The binder covered a helical surface of a TetR/AcrR family transcriptional regulator from Gammaproteobacteria. Leucines, alanines and a tyrosine offered nonpolar packing there, with polar and acidic side chains among them. The binder, a 77-residue minibinder, met this surface with its first two helices. All structures and binding effects described here were computed, and none was measured.

Target sequence: MADSKKQQTRDAVLKAAWDLFQAQGYTQTSTRQIARAAGVADGTVFSHFPSKLALLKGGMLHLVDQVLALAAGTDSSLDAKARLLHYATYLYDFYLSNREFSRELFKELLWQPQPFQAQLDSLKAHLTTDPGQGEVLADLYFMTLCHGLAADDLDAASLVARLRAKLAHIEVD

Starting binder: GRRISFIEFFRRYFSEFVDLMEERARERGEYFDFEDMARVGRIMKEVFDRYADPDGYVDEDQARRALQEVAEELDRL

Each mutant was made from the current lead, the best design so far, and compared with it. Mutations always refer to the binder.

## Mutant 1: R42N

R42, in the binder's second helix, lay against the target's G73. The R42N change seemed to hurt predicted binding badly. The mutant could not be placed on the target with confidence. Glycine has no side chain to offer a partner, so arginine's long reach may have made a contact that the shorter asparagine could not.

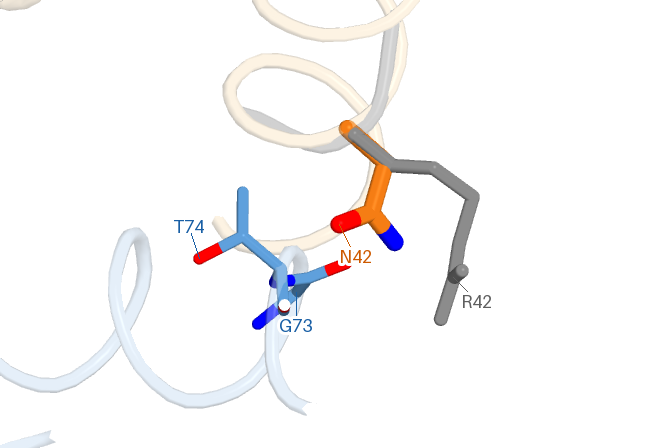
R42N near the target's G73 and T74, with the old side chain in gray, the new one in orange and target residues in blue. Here and below, any dashes link polar atoms that lie close in one sampled model; the text goes by what most predictions agree on, which may be fewer bonds.

## Mutant 2: I7V and E16A

Both mutations fell in the first helix, where I7 packed against the target's T89, Y90 and D93, and E16 had no steady partner on the target. Predicted affinity after the pair stood far below that of the current lead. No reliable pose emerged. Valine is one carbon smaller than isoleucine and may have loosened the packing, but the loss of E16's charge could also have mattered.

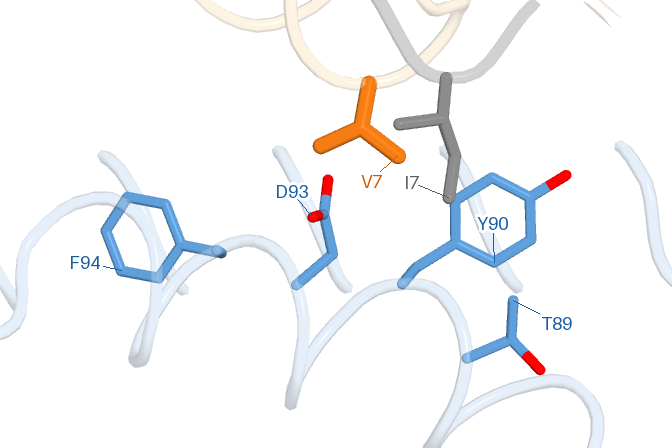
I7V beside the target's T89, Y90, D93 and F94.

## Mutant 3: I7V and D53L

The same shortening of I7, which touched the target's T89, Y90 and D93, came with a mutation at D53, a loop residue without lasting target contact. The combination was predicted to be strongly unfavorable for binding. Its position on the target was uncertain. Aspartate often steadies a turn through hydrogen bonds that leucine cannot make, so either mutation could have contributed.

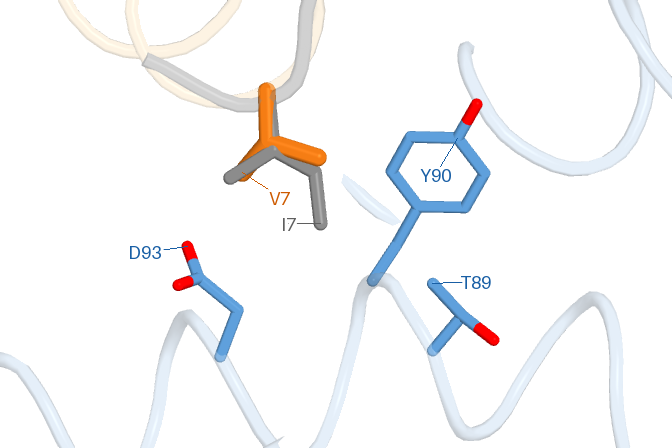
I7V with the target's T89, Y90 and D93.

## Mutant 4: I7V and F14Y

Here I7V was joined by a hydroxyl added to F14, a first-helix ring resting on the target's Q66 and L70. Computed against the current lead, the outcome was sharply negative for binding. There was no dependable complex to inspect. The recurrence of I7V cast suspicion on it, though it had not been tested alone.

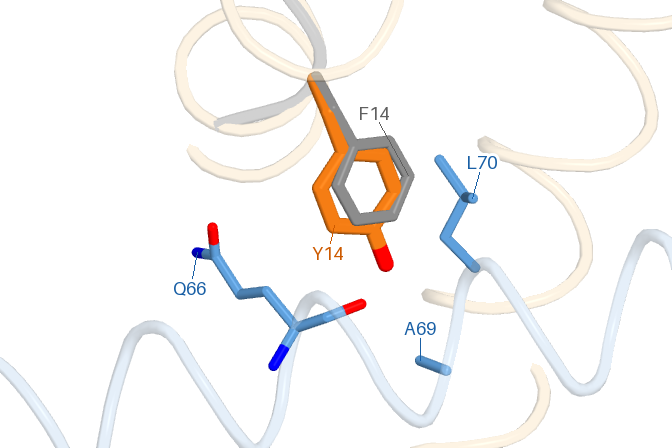
F14Y beside the target's Q66, A69 and L70.

## Mutant 5: A38D

A38, in the second helix, only grazed the target's A69 and G73. The sequence containing A38D was predicted to bind far more loosely. The model found no convincing placement. Light contact need not mean spare room: aspartate probably brought bulk and charge into a close approach between helices, with nothing positive to pair with.

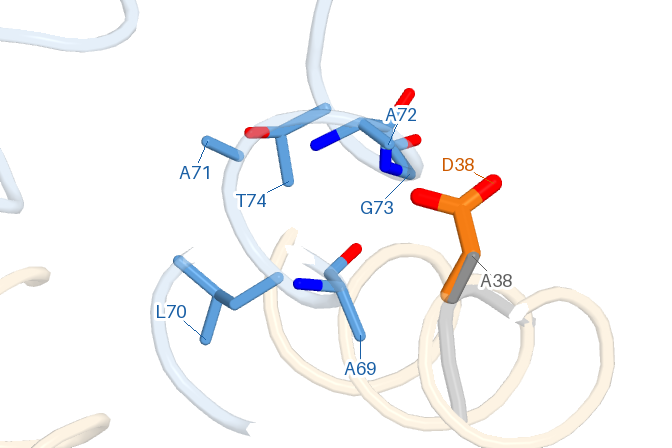
A38D facing the target's A69 through T74.

## Mutant 6: I4L and I7V

I4 sat in a loop at the binder's N terminus without steady target contact, just ahead of I7 and its target partners T89, Y90 and D93. Compared with the current lead, I4L with I7V produced much looser predicted binding. The pose was again unresolved. With another mild partner mutation giving the same result, the starting design appeared sensitive to I7V, although this remained an inference.

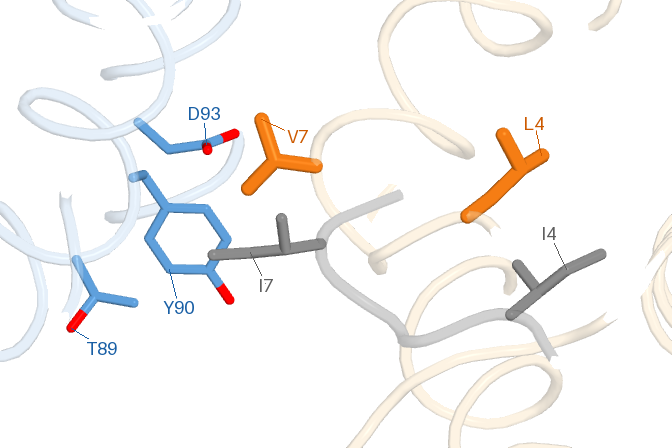
I4L and I7V, with the target's T89, Y90 and D93.

## Mutant 7: F10L

F10, in the first helix, packed against the target's V67, L70 and Y90. The F10L change seemed to hurt in the prediction. Leucine kept L70 and Y90 but no longer reached V67, and the binder's F6 also lost contact with the target's L70. This hydrophobic patch apparently needed the breadth of a ring to stay well filled.

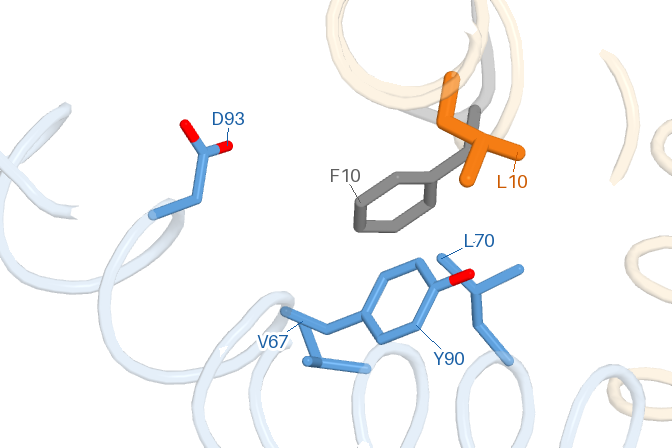
F10L among the target's V67, L70, Y90 and D93.

## Mutant 8: F14Y and V70T

F14 lay on the target's Q66 and L70, while the binder's V70, in the third helix, had no steady target contact. Predicted affinity after F14Y and V70T stood above that of the current lead, and both were carried forward.

Y14 preserved the packing and added hydrogen bonds to the target backbone at Q66 and L70, whereas T70 stayed off the interface. Tyrosine can supply a polar contact without giving up a flat packing face. That made F14Y the more plausible contributor, but neither mutation was isolated.

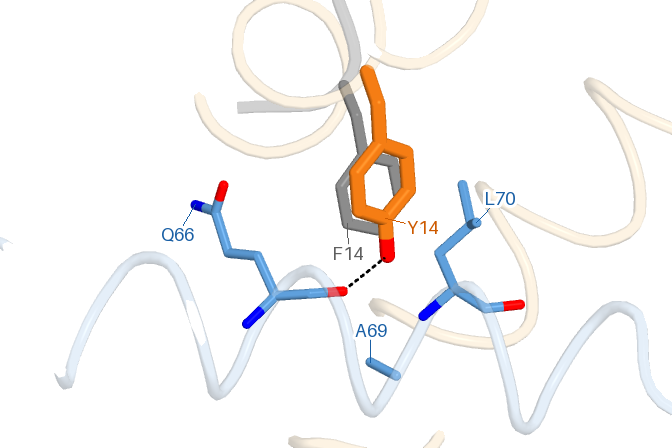
F14Y against the target's Q66, A69 and L70.

## Mutant 9: R11K

R11, in the first helix, formed a salt bridge with the target's D93. R11K was predicted to be highly unfavorable for binding. No trustworthy pose remained, even though the charge was conserved. Arginine's flat guanidinium group can engage both oxygens of a carboxylate, a geometry that lysine's shorter side chain and single amino group probably could not reproduce.

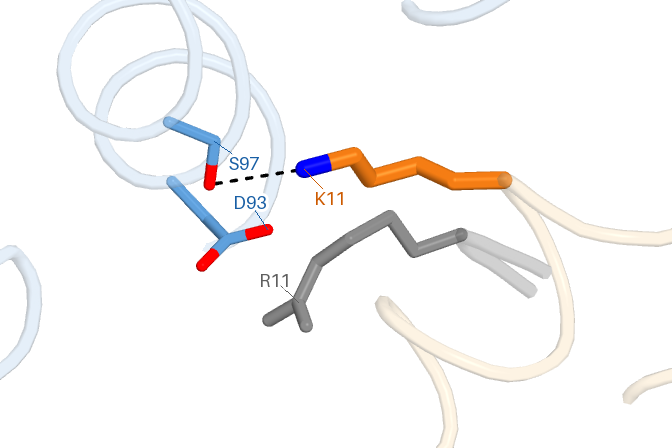
R11K near the target's D93 and S97.

## Mutant 10: F6M

F6, early in the first helix, packed against the target's L70 and Y90. Computed against the current lead, F6M was positive for binding, and this mutant took over as lead.

M6 itself only brushed Y90, but its surroundings shifted. The binder's F10 exchanged the target's V67 for T74, R11 gained a hydrogen bond to the target's S97, and R42 eased away from the target's G73. Replacing a rigid ring with a flexible chain may have let the helix settle more favorably.

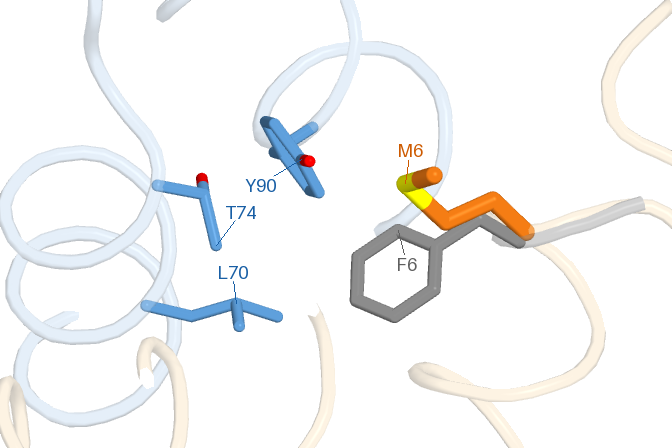
F6M with the target's L70, T74 and Y90.

## Mutant 11: I7V

I7, still packed against the target's T89, Y90 and D93, was now mutated alone. The sequence containing I7V was predicted to bind with about unchanged tightness, and the lead kept isoleucine. Valine retained only the D93 contact. The improved lead may have tolerated a loss that the starting design could not, or the earlier partner mutations may have mattered; the contacts did not settle which.

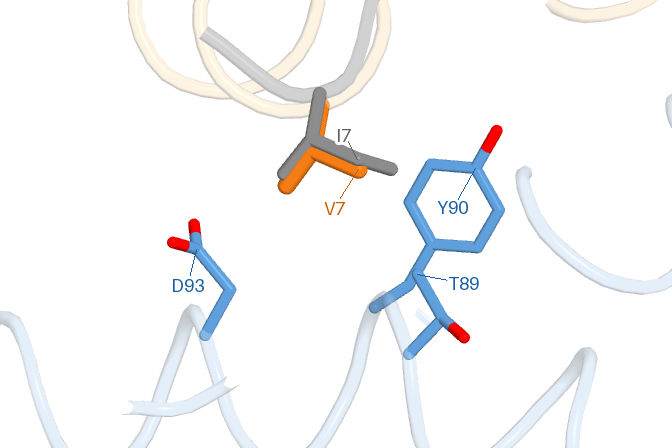
I7V next to the target's T89, Y90 and D93.

## Mutant 12: F34L

F34, in the second helix, spread across the target's L68, A69, A72 and H126. Compared with the current lead, F34L produced far looser modelled binding. Leucine made only glancing contact with the target's D65 and A69, and the distant hydrogen bond from R11 to the target's S97 disappeared. The ring probably anchored this end of the binder by spanning a patch too wide for leucine.

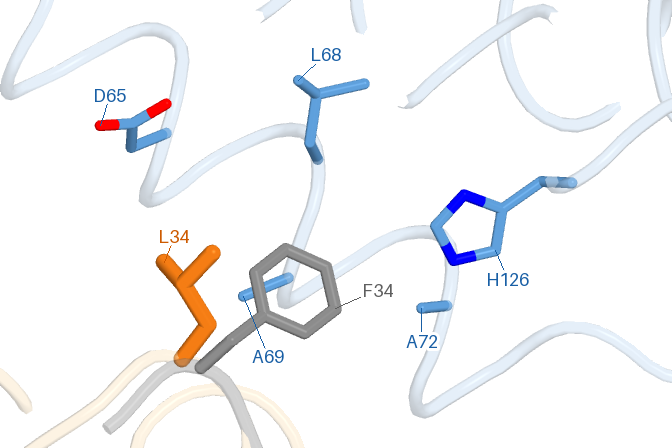
F34L among the target's D65, L68, A69, A72 and H126.

## Mutant 13: R11I

R11 now held both the salt bridge to the target's D93 and the hydrogen bond to its S97. The R11I change seemed to hurt predicted binding severely. The complex could not be modelled with confidence, and isoleucine can form neither interaction. Taken with R11K, this suggested a need for arginine's reach and hydrogen-bonding pattern as well as its charge.

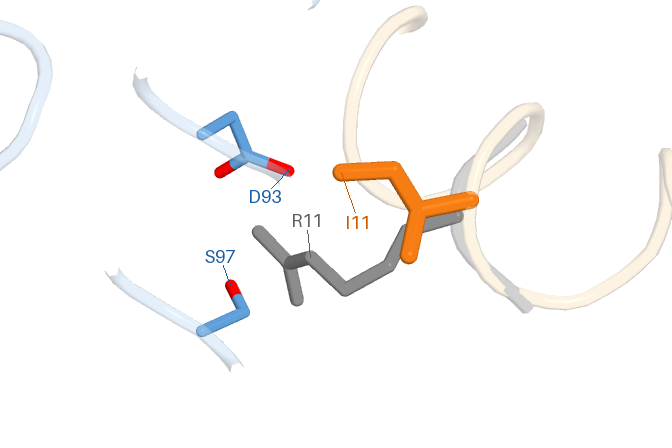
R11I near the target's D93 and S97.

## Mutant 14: M6F and R76A

M6, which lightly touched the target's Y90, was returned to phenylalanine, while R76, a third-helix residue without steady target contact, became alanine. Predicted affinity after the pair stood below that of the current lead.

F6 regained the target's L70 and Y90, and R42 bonded to the target backbone at G73. However, F10 lost the target's T74, and the binder's D19 lost a hydrogen bond it had been making to the target's Q66. This fitted the idea that a ring at position 6 hindered packing elsewhere, though R76A may have shared responsibility.

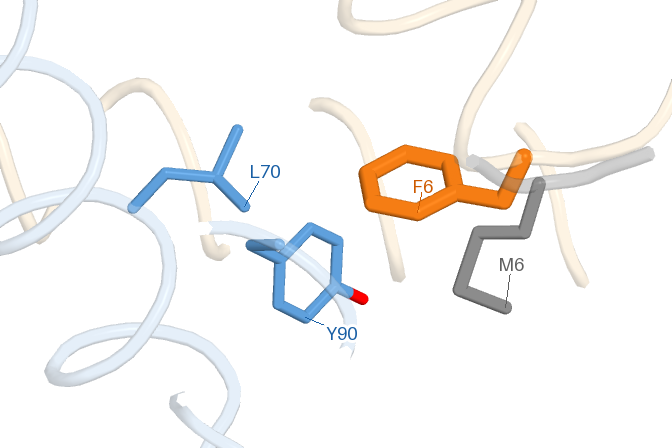
M6F beside the target's L70 and Y90.

## Mutant 15: A38Q

A38 still sat in slight contact with the target's A69 and G73. A38Q was predicted to be very unfavorable for binding. It yielded no credible pose. Because neutral glutamine fared as poorly as aspartate, charge alone was an unlikely explanation; size or polarity at this close approach fitted both results.

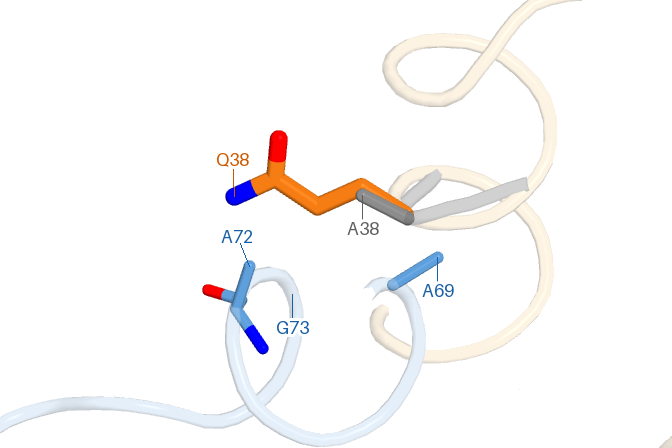
A38Q facing the target's A69, A72 and G73.

## Mutant 16: Y14M

In the current lead, Y14 packed against the target's Q66 and L70, without the backbone hydrogen bonds seen earlier. Computed against that lead, Y14M was strongly negative for binding. Methionine kept only L70, while F10 lost the target's T74 and D19 lost its bond to the target's Q66. The flexibility that suited position 6 apparently could not replace a ring supporting the neighboring contacts.

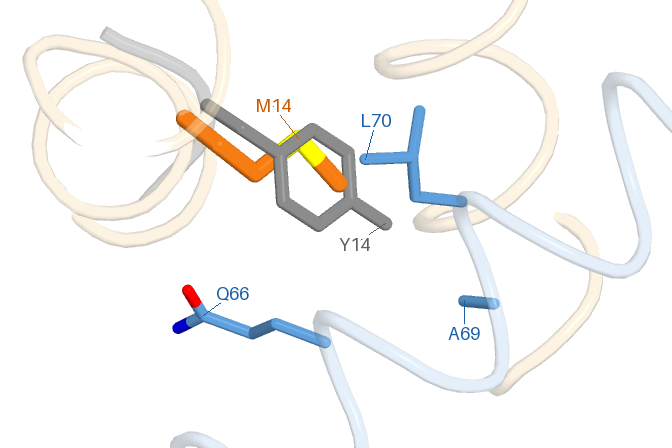
Y14M with the target's Q66, A69 and L70.

## Mutant 17: Y14L and M37F

Y14 rested on the target's Q66 and L70, and M37, from the second helix, on its Q66 and A69. The sequence containing Y14L and M37F was predicted to bind much more loosely. No placement was convincing. Losing the ring at 14 may have cost packing, and adding one at 37 may have caused crowding, but the effects could not be separated.

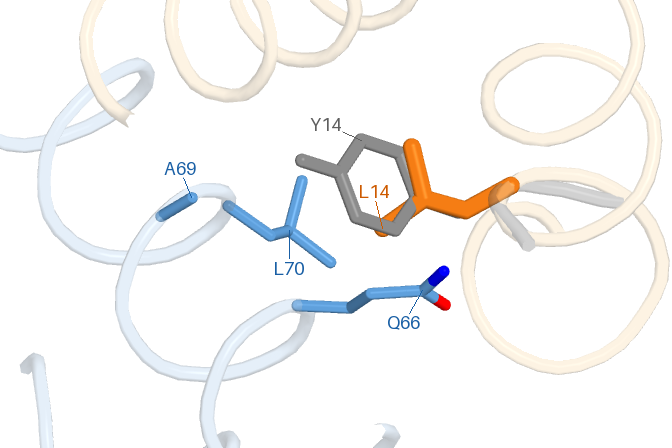
Y14L beside the target's Q66, A69 and L70.

## Mutant 18: R42N and K45L

In the second helix, R42 by now only skimmed the target's G73, and K45 packed against its T74. Compared with the current lead, R42N with K45L produced far looser predicted binding. The pose was uncertain. Both mutations removed long, positive side chains near the target's acidic D75, which may have mattered, but R42's faint contact did not explain its apparent importance.

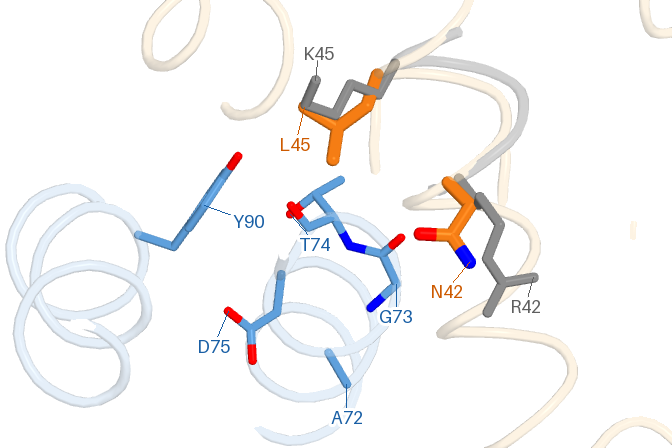
R42N and K45L near the target's A72, G73, T74, D75 and Y90.

## What the target favored

The best design overall was mutant 10, carrying F6M, F14Y and V70T. It had a confidently modelled interface and far better predicted binding than the start.

Final binder: GRRISMIEFFRRYYSEFVDLMEERARERGEYFDFEDMARVGRIMKEVFDRYADPDGYVDEDQARRALQETAEELDRL

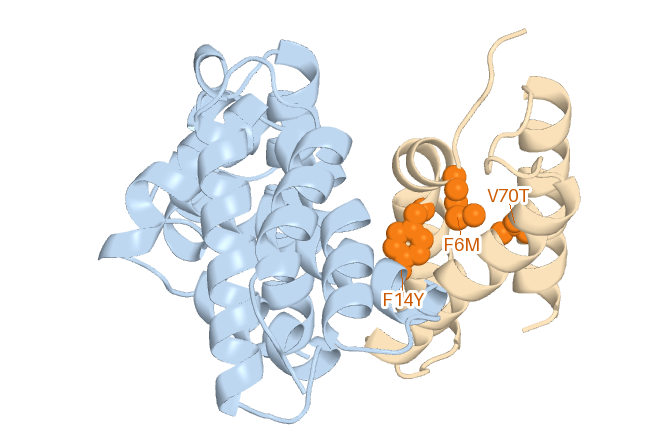
The final complex, with the target in pale blue, the binder in pale orange and side chains that differ from the start as orange spheres.

The predictions favored aromatic rings at three binder positions: F10 against the target's L70, T74 and Y90, Y14 against Q66 and L70, and F34 across L68, A69, A72 and H126. They also favored arginine at binder position 11, paired with the target's D93 and S97, and flexible methionine over phenylalanine at 6. The binder's I7, M37 and K45 added packing, while its S15, V18 and D19 gathered around the target's Q66, though only I7 among these was tested alone.

The predictions argued against replacing those rings with aliphatic side chains, putting lysine or isoleucine at 11, or shortening R42 to asparagine. They also disfavored larger, polar residues at binder position 38, where a small alanine suited the close approach to the target's A69 and G73.